Mutating a minibinder against a peptidyl-prolyl cis-trans isomerase

The target, a peptidyl-prolyl cis-trans isomerase from Planctomycetota: MNLGLNASRRHLLSLSCLATALLYCTGCSQLMPGPPAPAADADPEFTTTDSGLKYRILRQSDGVKPKPGQHVKVDYEGRLDDGTLFDSSYQKGTSAIFSLDDVVAGWTEGLRYVGEGGMIELEIPSELGYGAAGKPPTIPRDATLHFTVELIRVFPHPR

The starting binder, 66 residues long: SLESLMDEVLDEYPGLTDDDGEIVLMFLVIKQLKERGLLEKGDEEKKKFIRKYVREWIKRRREQNQ

The predicted pose of the binder on its target:
């Protein structure tokens, strides 16, 4: 029972705010889990490197930048030109750890431009990805790969 | 010899004793054993043993230090 009508009105307003918040949160949870929106300090345009890799920093960081031979802990999402999601740590519910020696060349190069704690967008031409062979059944021949990568941790660090 | 390799890697890279570092340590140890010719490509039984050894060794070290 809403005691004192004022409590009822505050209860109704509280329920209305909760319902609005729940619908807003429910709306967010109905989206596939994925990377956060670009930060306010995101680069407005892609940079093209000498290899043909294109990248854009989506969240700047002063943290350490990874080097070849190191490992990275990341959250990431990979899509084809048509928007098809082919890989996502967000959907798997756990971050991934990769050796930079064991990933496609576009990752090995591209992750050098982002600091630990940052986020980077990579557009990887097939020459720096899976090439003319692709990776059946998920990656077609000559596919350009579109990645968003949150760089969580770089290791190992020497003493 | 495996224990001494673990000590060498952790002396150089002391931050590899948490859960994420364990994964990297396993990779580095396996890579070193392959480079030294002490682990053949495709020897999954030895790899399984090495992973189990590294996991237990890290557990013991965490209990000693923390």
């Amino acid at each position: 029972m809403n005691l004192g009508l004022n409590a009822s009105r505050r209860h109704l307003l509280s329920l209305s705010c909760l319902a609005t918040a729940l619908l807003y949160c429910t709306g967010c949870s109905q989206l596939m889990p994925g990377p956060p929106a670009p930060a306010a300090d995101a680069d407005p345009e892609f940079t093209t490197t000498d290899s043909g890799l294109k990248y854009r920093i989506l969240r700047q960081s002063d943290g350490v930048k990874p080097k070849p031979g190191q490992h990275v802990k990341v959250d990431y999402e990979g899509r084809l030109d048509d928007g098809t999601l082919f890989d996502s740590s967000y959907q798997k519910g756990t971050s991934a750890i990769f050796s930079l020696d064991d990933v496609v060349a576009g990752w090995t190069e591209g992750l050098r431009y982002v600091g630990e704690g940052g986020m980077i967008e990579l557009e990887i031409p097939s020459e720096l990805g899976y090439g003319a062979a692709g990776k059946p059944p998920t990656i077609p021949r000559d596919a350009t790969l579109h990645f968003t990568v949150e760089l969580i941790r770089v290791f190992p660090h020497p003493r | 010899s495996l224990e001494s390799l673990m000590d060498e890697v952790l002396d150089e890279y002391p931050g590899l004793t948490d859960d994420d570092g364990e994964i990297v340590l396993m990779f580095l140890v396996i890579k070193q054993l392959k480079e030294r010719g002490l682990l053949e490509k495709g020897d999954e039984e030895k790899k399984k043993f090495i992973r189990k050894y590294v996991r237990e060794w890290i557990k013991r070290r965490r209990e000693q230090n923390q």

The site spans strands and loops of the target. At the start, the binder's second helix lies against the target's His71, Lys73, Ile97, Arg153 and Phe155 and reaches Asp101, while the binder loop before that helix meets Arg153 and the target's tail, Pro156 to Arg159. Nothing here is measured: every structure and every effect on binding comes from a model.

1. Does the combination of Tyr13Val, Asp18His and Gly21His favour binding or disfavour it? It strongly disfavours it, the model predicts. In the starting binder, Tyr13 rests on the target's Pro156, His157 and Pro158, Asp18 forms a salt bridge with Arg153, and Gly21 grazes Arg153 and Phe155. The mutant has no reliable pose. Losing a ring, removing a charge and crowding the glycine's position could each contribute.

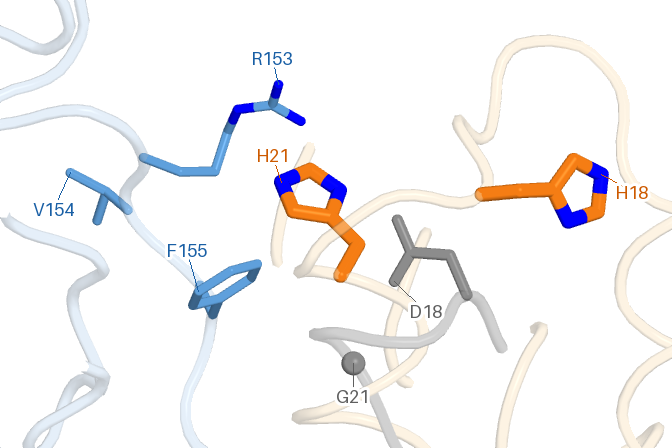
Asp18His and Gly21His near the target's Arg153, Val154 and Phe155, with old side chains gray, new ones orange and target residues blue. These views use one predicted model apiece and draw its polar contacts as dashes; the discussion ignores those that don't recur across predictions.

2. What's Asp20Glu likely to do to binding? Likely diminish it. The binder's Asp20 lies against the target's Lys73, Ile97 and Phe155 and forms salt bridges with Lys73 and Arg153. Glutamate keeps the charge but adds a methylene, and the model cannot place this mutant with confidence. The position seems to need a short reach as well as an acid.

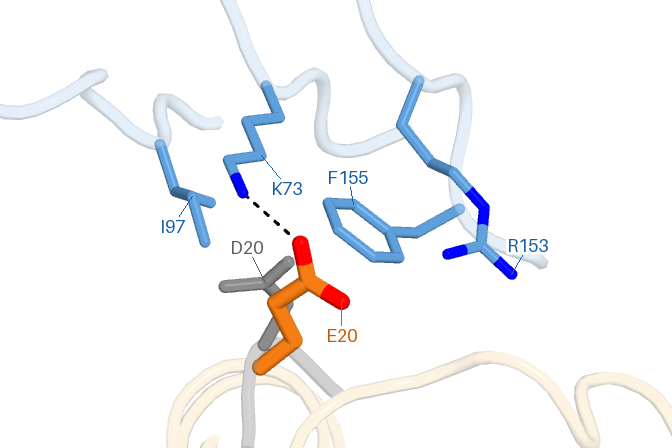
Asp20Glu with the target's Lys73, Ile97, Arg153 and Phe155.

3. Is predicted binding better after Pro14Tyr, Leu16Phe and Asp20Trp, or not? It is not; it's much worse. Beforehand, the binder's Pro14 touches the target's Arg159, and Leu16 sits on Phe155 and Pro156; afterwards, no pose is trustworthy. A bulky, neutral tryptophan cannot make Asp20's salt bridges, a plausible cause, though the two loop mutations may share the blame.

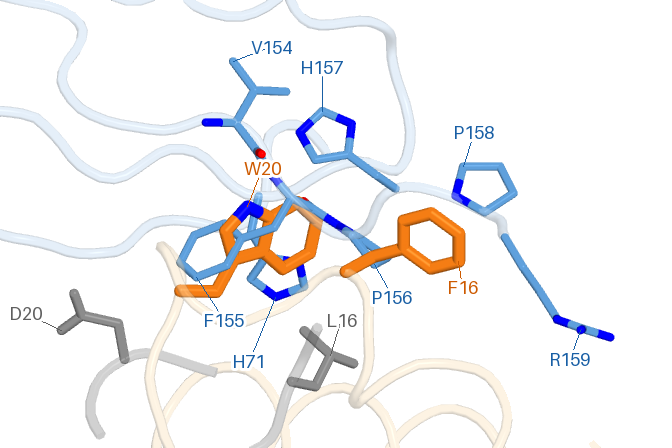
Asp20Trp and Leu16Phe, overlaid on the earlier pose, near the target's Phe155 to Arg159.

4. Are Asp18Phe, Val24Gln and Phe27His tolerated together without loss of affinity? No, a great deal of predicted affinity is lost. The binder gives up Asp18's salt bridge to the target's Arg153, and puts more polar side chains where Val24 meets His71 and Phe155 and where Phe27 meets His71. With no dependable pose, these effects cannot be separated, and the starting binder remains the best design so far.

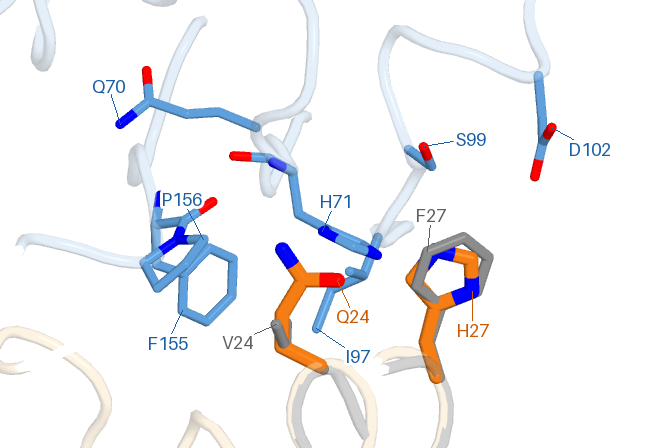
Phe27His and Val24Gln, overlaid on the earlier pose, near the target's His71, Ile97 and Phe155.

5. Do Glu12Asp, Gly21Asp and Phe27Ser make this binder stickier to the target? Yes, stickier in the model, and all three are carried forward. The binder's new Asp21 forms a salt bridge with the target's Arg153, while Asp20 loses its own bridge to that arginine. Ser27 stays against His71, as the phenylalanine did, but adds a hydrogen bond, and Leu28 now touches His71 too. Glu12's backbone hydrogen bond to Arg159 fades to a glancing contact for Asp12, and Pro14 leaves Arg159. The new polar pairings may outweigh these losses, but no one mutation can claim the gain.

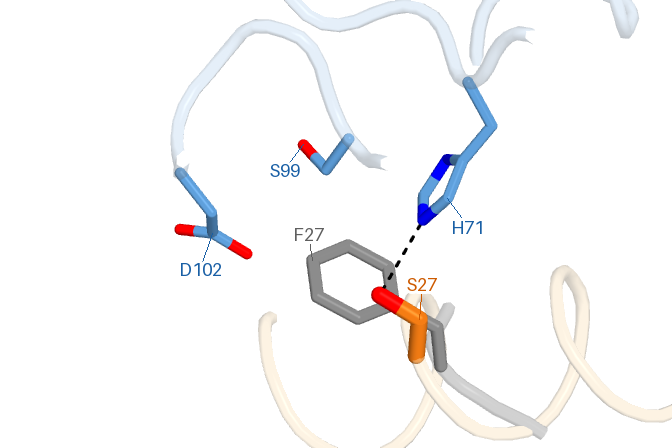
Phe27Ser beside the target's His71, Ser99 and Asp102.

6. Does the combination of Asp12Glu, Tyr13Leu and Asp21Gln favour binding or disfavour it? It disfavours it, by prediction. In the best design so far, Asp12 only brushes the target's Arg159, Tyr13 lies on Pro158 and Asp21 pairs with Arg153. The mutant's placement is uncertain. Neutral glutamine cannot keep that salt bridge, and leucine offers the proline no aromatic face; either could matter.

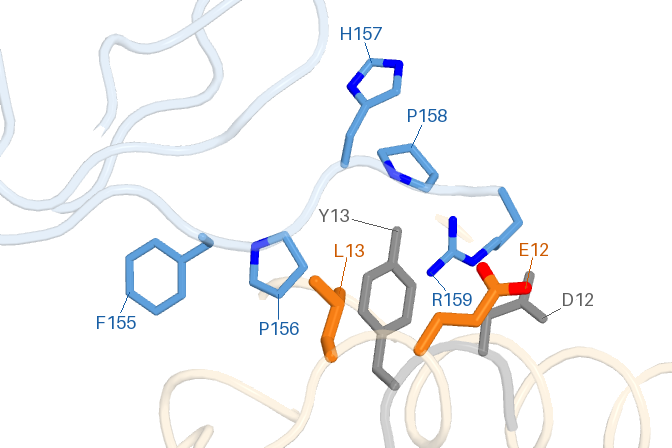
Tyr13Leu and Asp12Glu, overlaid on the earlier pose, by the target's Phe155 to Arg159.

7. What's Asp7Asn likely to do to binding? Likely enhance it, so this mutant becomes the best design so far. Position 7 lies in the binder's first helix, and neither side chain has a lasting contact with the target. The mutation removes a negative charge, but the contacts do not explain the gain.

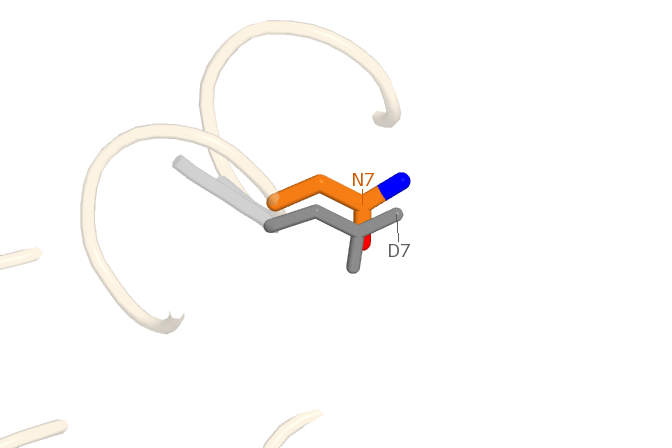
Asp7Asn, with no target residue near enough to draw.

8. Is predicted binding better after Leu16Ile, Asp20Leu and Ile23Met, or not? No, it's far worse, and no convincing pose emerges. Before the change, the binder's Leu16 touches the target's Pro156, Ile23 rests on Ile97, and Asp20 sits among Lys73, Ile97 and Phe155, paired with the lysine. Leucine at 20 would leave that lysine without its partner. This fits the other Asp20 replacements, although the accompanying mutations may also hurt.

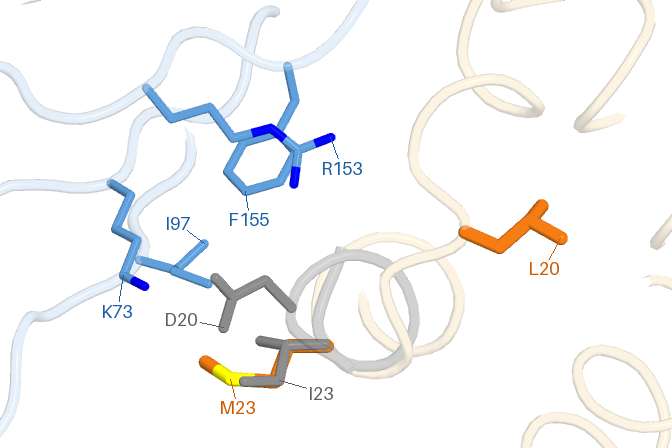
Asp20Leu and Ile23Met, overlaid on the earlier pose, with the target's Lys73, Ile97, Arg153 and Phe155.

9. Is Pro14Ser tolerated without loss of affinity? No, modelled affinity falls. The binder's Pro14 has no persistent target contact at this stage, and serine makes none either, so contacts give no reason. Proline restricts the backbone and may help this loop hold its shape.

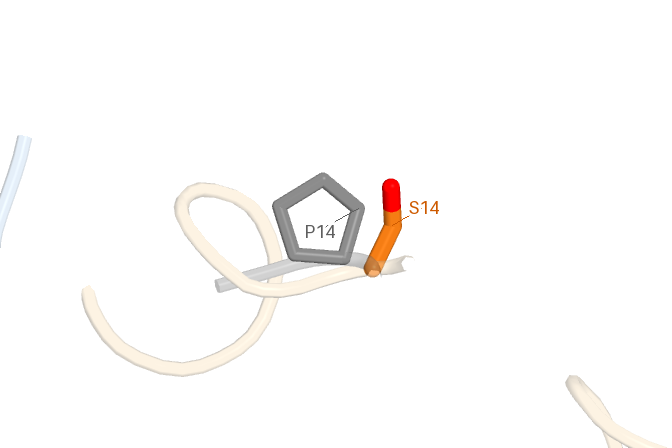
Pro14Ser, with no target residue within drawing range.

10. Does Tyr13Phe make this binder stickier to the target? No, it is predicted to be less sticky. The binder's Tyr13 now lies on the target's His157 and Pro158, whereas phenylalanine settles on Pro156. Pro14 also reaches Pro156, Leu16 leaves it, and Leu28 picks up Pro158. Only a hydroxyl is removed, so that group may help position the loop, though it shows no hydrogen bond to the target.

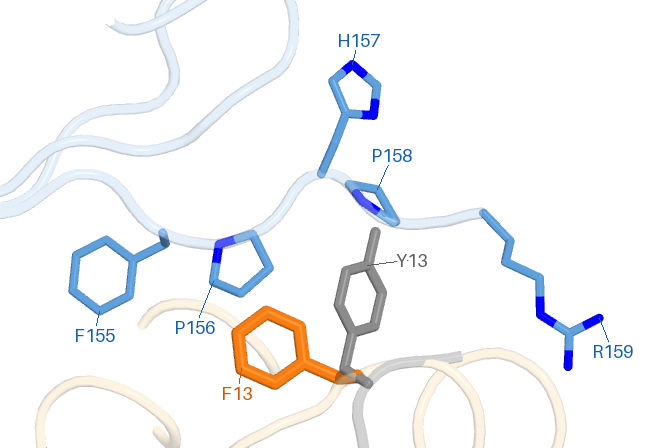
Tyr13Phe beside the target's Pro156, His157 and Pro158.

11. Does Val24Ser favour binding or disfavour it? It heavily disfavours it in the model. Val24, in the binder's second helix, nestles against the rings of the target's His71 and Phe155. With serine there is no credible pose, probably because a smaller, polar side chain covers those rings poorly.

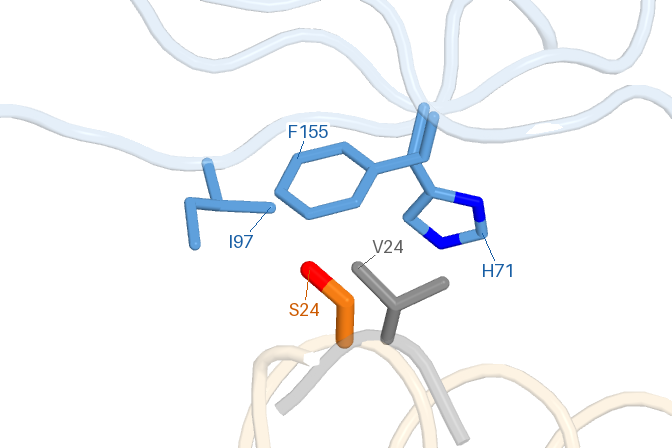
Val24Ser, overlaid on the earlier pose, with the target's His71, Ile97 and Phe155.

12. What's Asp21Ala likely to do to binding? Likely diminish it sharply. Alanine removes the binder's salt bridge from position 21 to the target's Arg153, and the model no longer settles on a pose. This single mutation shows that Asp21 matters here, presumably through its charge. The starting binder manages with glycine, so the dependence may have come with the other changes.

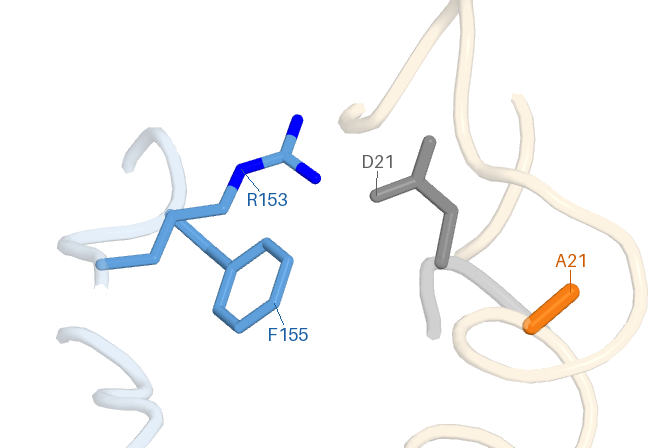
Asp21Ala next to the target's Arg153 and Phe155.

13. Is predicted binding better after Val24Leu, or not? It is not; it's far worse. Leucine is hydrophobic like valine, but longer and branched farther from the backbone, and the mutant cannot be placed reliably. Taken with the serine result, this suggests that the space against the target's His71 and Phe155 selects for size and shape too.

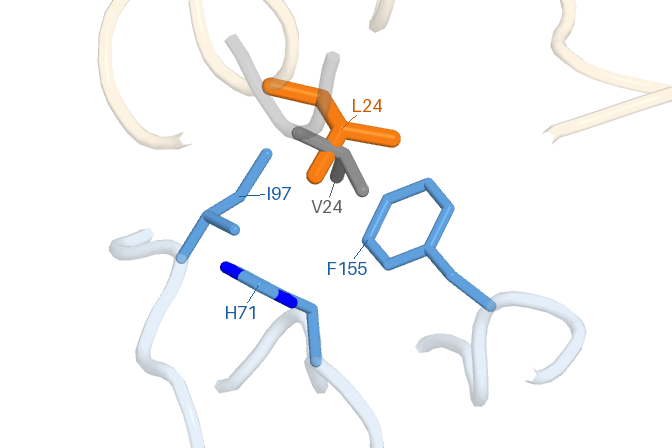
Val24Leu facing the target's His71, Ile97 and Phe155.

14. Is Val24Glu tolerated without loss of affinity? No, computed affinity drops steeply, and the pose is again in doubt. Glutamate would put a long, charged side chain where the binder's valine covers the target's His71 and Phe155. Acids suit nearby positions 20 and 21, but this one apparently needs a compact, nonpolar group.

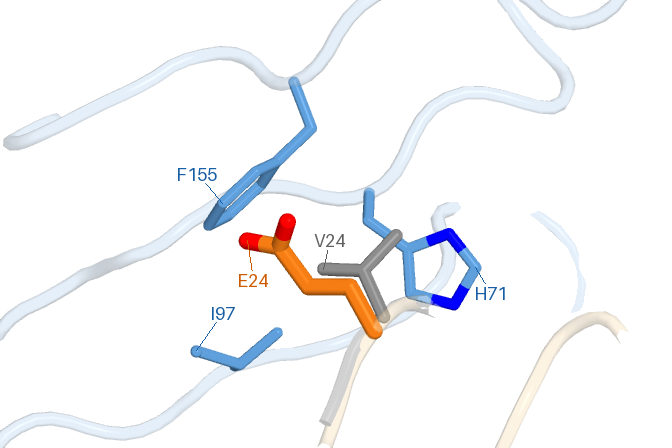
Val24Glu, overlaid on the earlier pose, near the target's His71, Ile97 and Phe155.

15. Does Leu16Gln make this binder stickier to the target? Yes, stickier by prediction, and the mutation is kept. The binder's Leu16 lies on the target's Pro156, while glutamine holds no regular contact. Pro14 moves onto Pro156, Leu28 gains Pro158 as Tyr13 loses it, and Asp20 recovers its salt bridge with Arg153. The benefit is probably indirect, with a polar loop residue letting its neighbours settle more favourably.

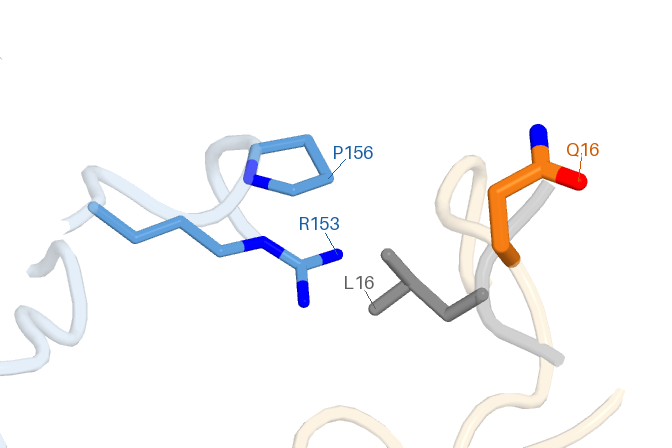
Leu16Gln near the target's Arg153 and Pro156.

16. Does the combination of Tyr13Met, Leu28Val and Lys31Tyr favour binding or disfavour it? It is predicted to disfavour it greatly. In the best design so far, Tyr13 rests on the target's Pro156, Leu28 spans His71 and Pro158, and Lys31 forms a salt bridge with Asp101. The mutant has no secure pose. A lost ring, a shorter hydrophobic reach and a missing positive charge are all possible causes.

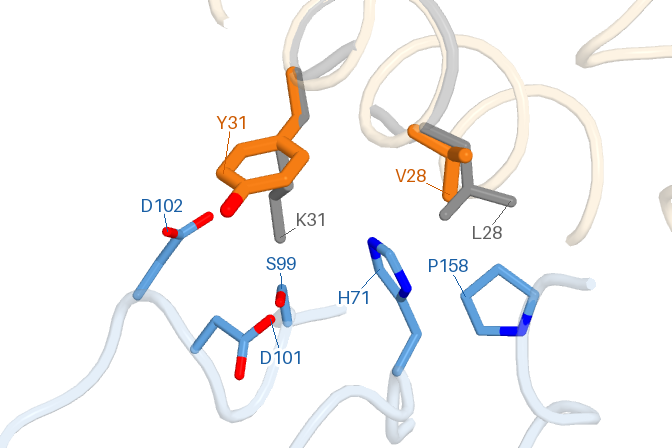
Leu28Val and Lys31Tyr, overlaid on the earlier pose, with the target's His71, Asp101, Asp102 and Pro158.

17. What are Glu22Arg, Glu44Ala and Trp57Tyr likely to do to binding? Likely enhance it greatly, and all three are kept. None of the original side chains has a sustained target contact, nor does Arg22 or Ala44. The pose shifts, however, and Tyr57 in the binder's third helix lands on the target's Pro156 and Pro158, with Tyr53 and Glu56 also reaching Pro158. Tyr13 and Pro14 release Pro156, and Leu28 trades Pro158 for His157. Aromatic rings pack well on prolines, which may explain the gain, but the two charge changes could also drive the shift.

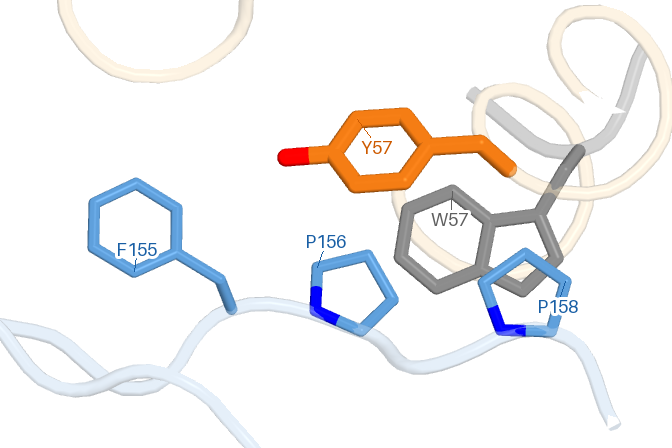
Trp57Tyr, with the old binder overlaid on the new pose, beside the target's Phe155, Pro156 and Pro158.

This last mutant is the best design overall, with a confidently modelled interface and far better predicted binding than the start. It carries Asp7Asn, Glu12Asp, Leu16Gln, Gly21Asp, Glu22Arg, Phe27Ser, Glu44Ala and Trp57Tyr.

Its sequence: SLESLMNEVLDDYPGQTDDDDRIVLMSLVIKQLKERGLLEKGDAEKKKFIRKYVREYIKRRREQNQ

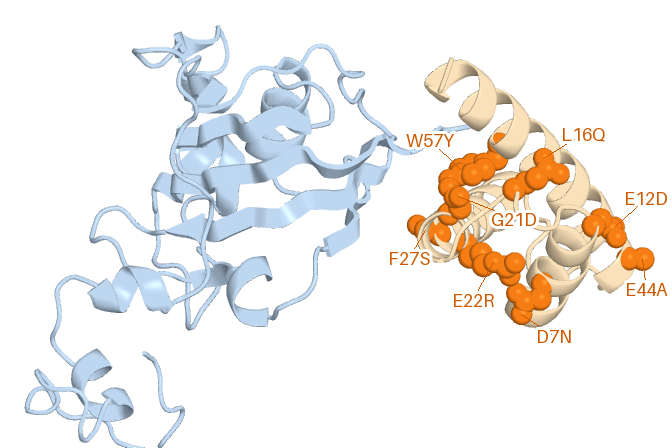
The whole final complex, with the target pale blue, the binder pale orange and side chains that differ from the start as orange spheres.

What does this target want from a binder? The predictions favour short acids facing its Lys73 and Arg153: the binder's Asp20 pairs with both, and Asp18 and Asp21 with the arginine. Beside them, they favour a compact valine at 24 against the target's His71 and Phe155. These choices have direct support from single mutations at 20, 21 and 24.

The other interface positions change only in groups, or not at all, so their roles are less certain. The binder's hydrophobic Ile23 covers the target's Ile97, Ser27 hydrogen-bonds to His71, Leu28 lies on His71 and His157, and positively charged Lys31 now pairs with Asp102. From the third helix, Tyr53 and Tyr57 offer rings to the target's proline-rich tail, with Glu56 and Arg60 also against Pro158. Tyr53 hydrogen-bonds to the backbone of Pro158, and Gln64 to that of Val154.

The predictions argue against lengthening Asp20, stripping the charge from position 21, or making position 24 larger or polar. In the binder's loop they prefer glutamine to leucine at 16, and keeping Tyr13 and Pro14, at least before the pose shifts. One possible weakness remains untested: the binder's Arg61 sits close to the like charge of the target's Arg153.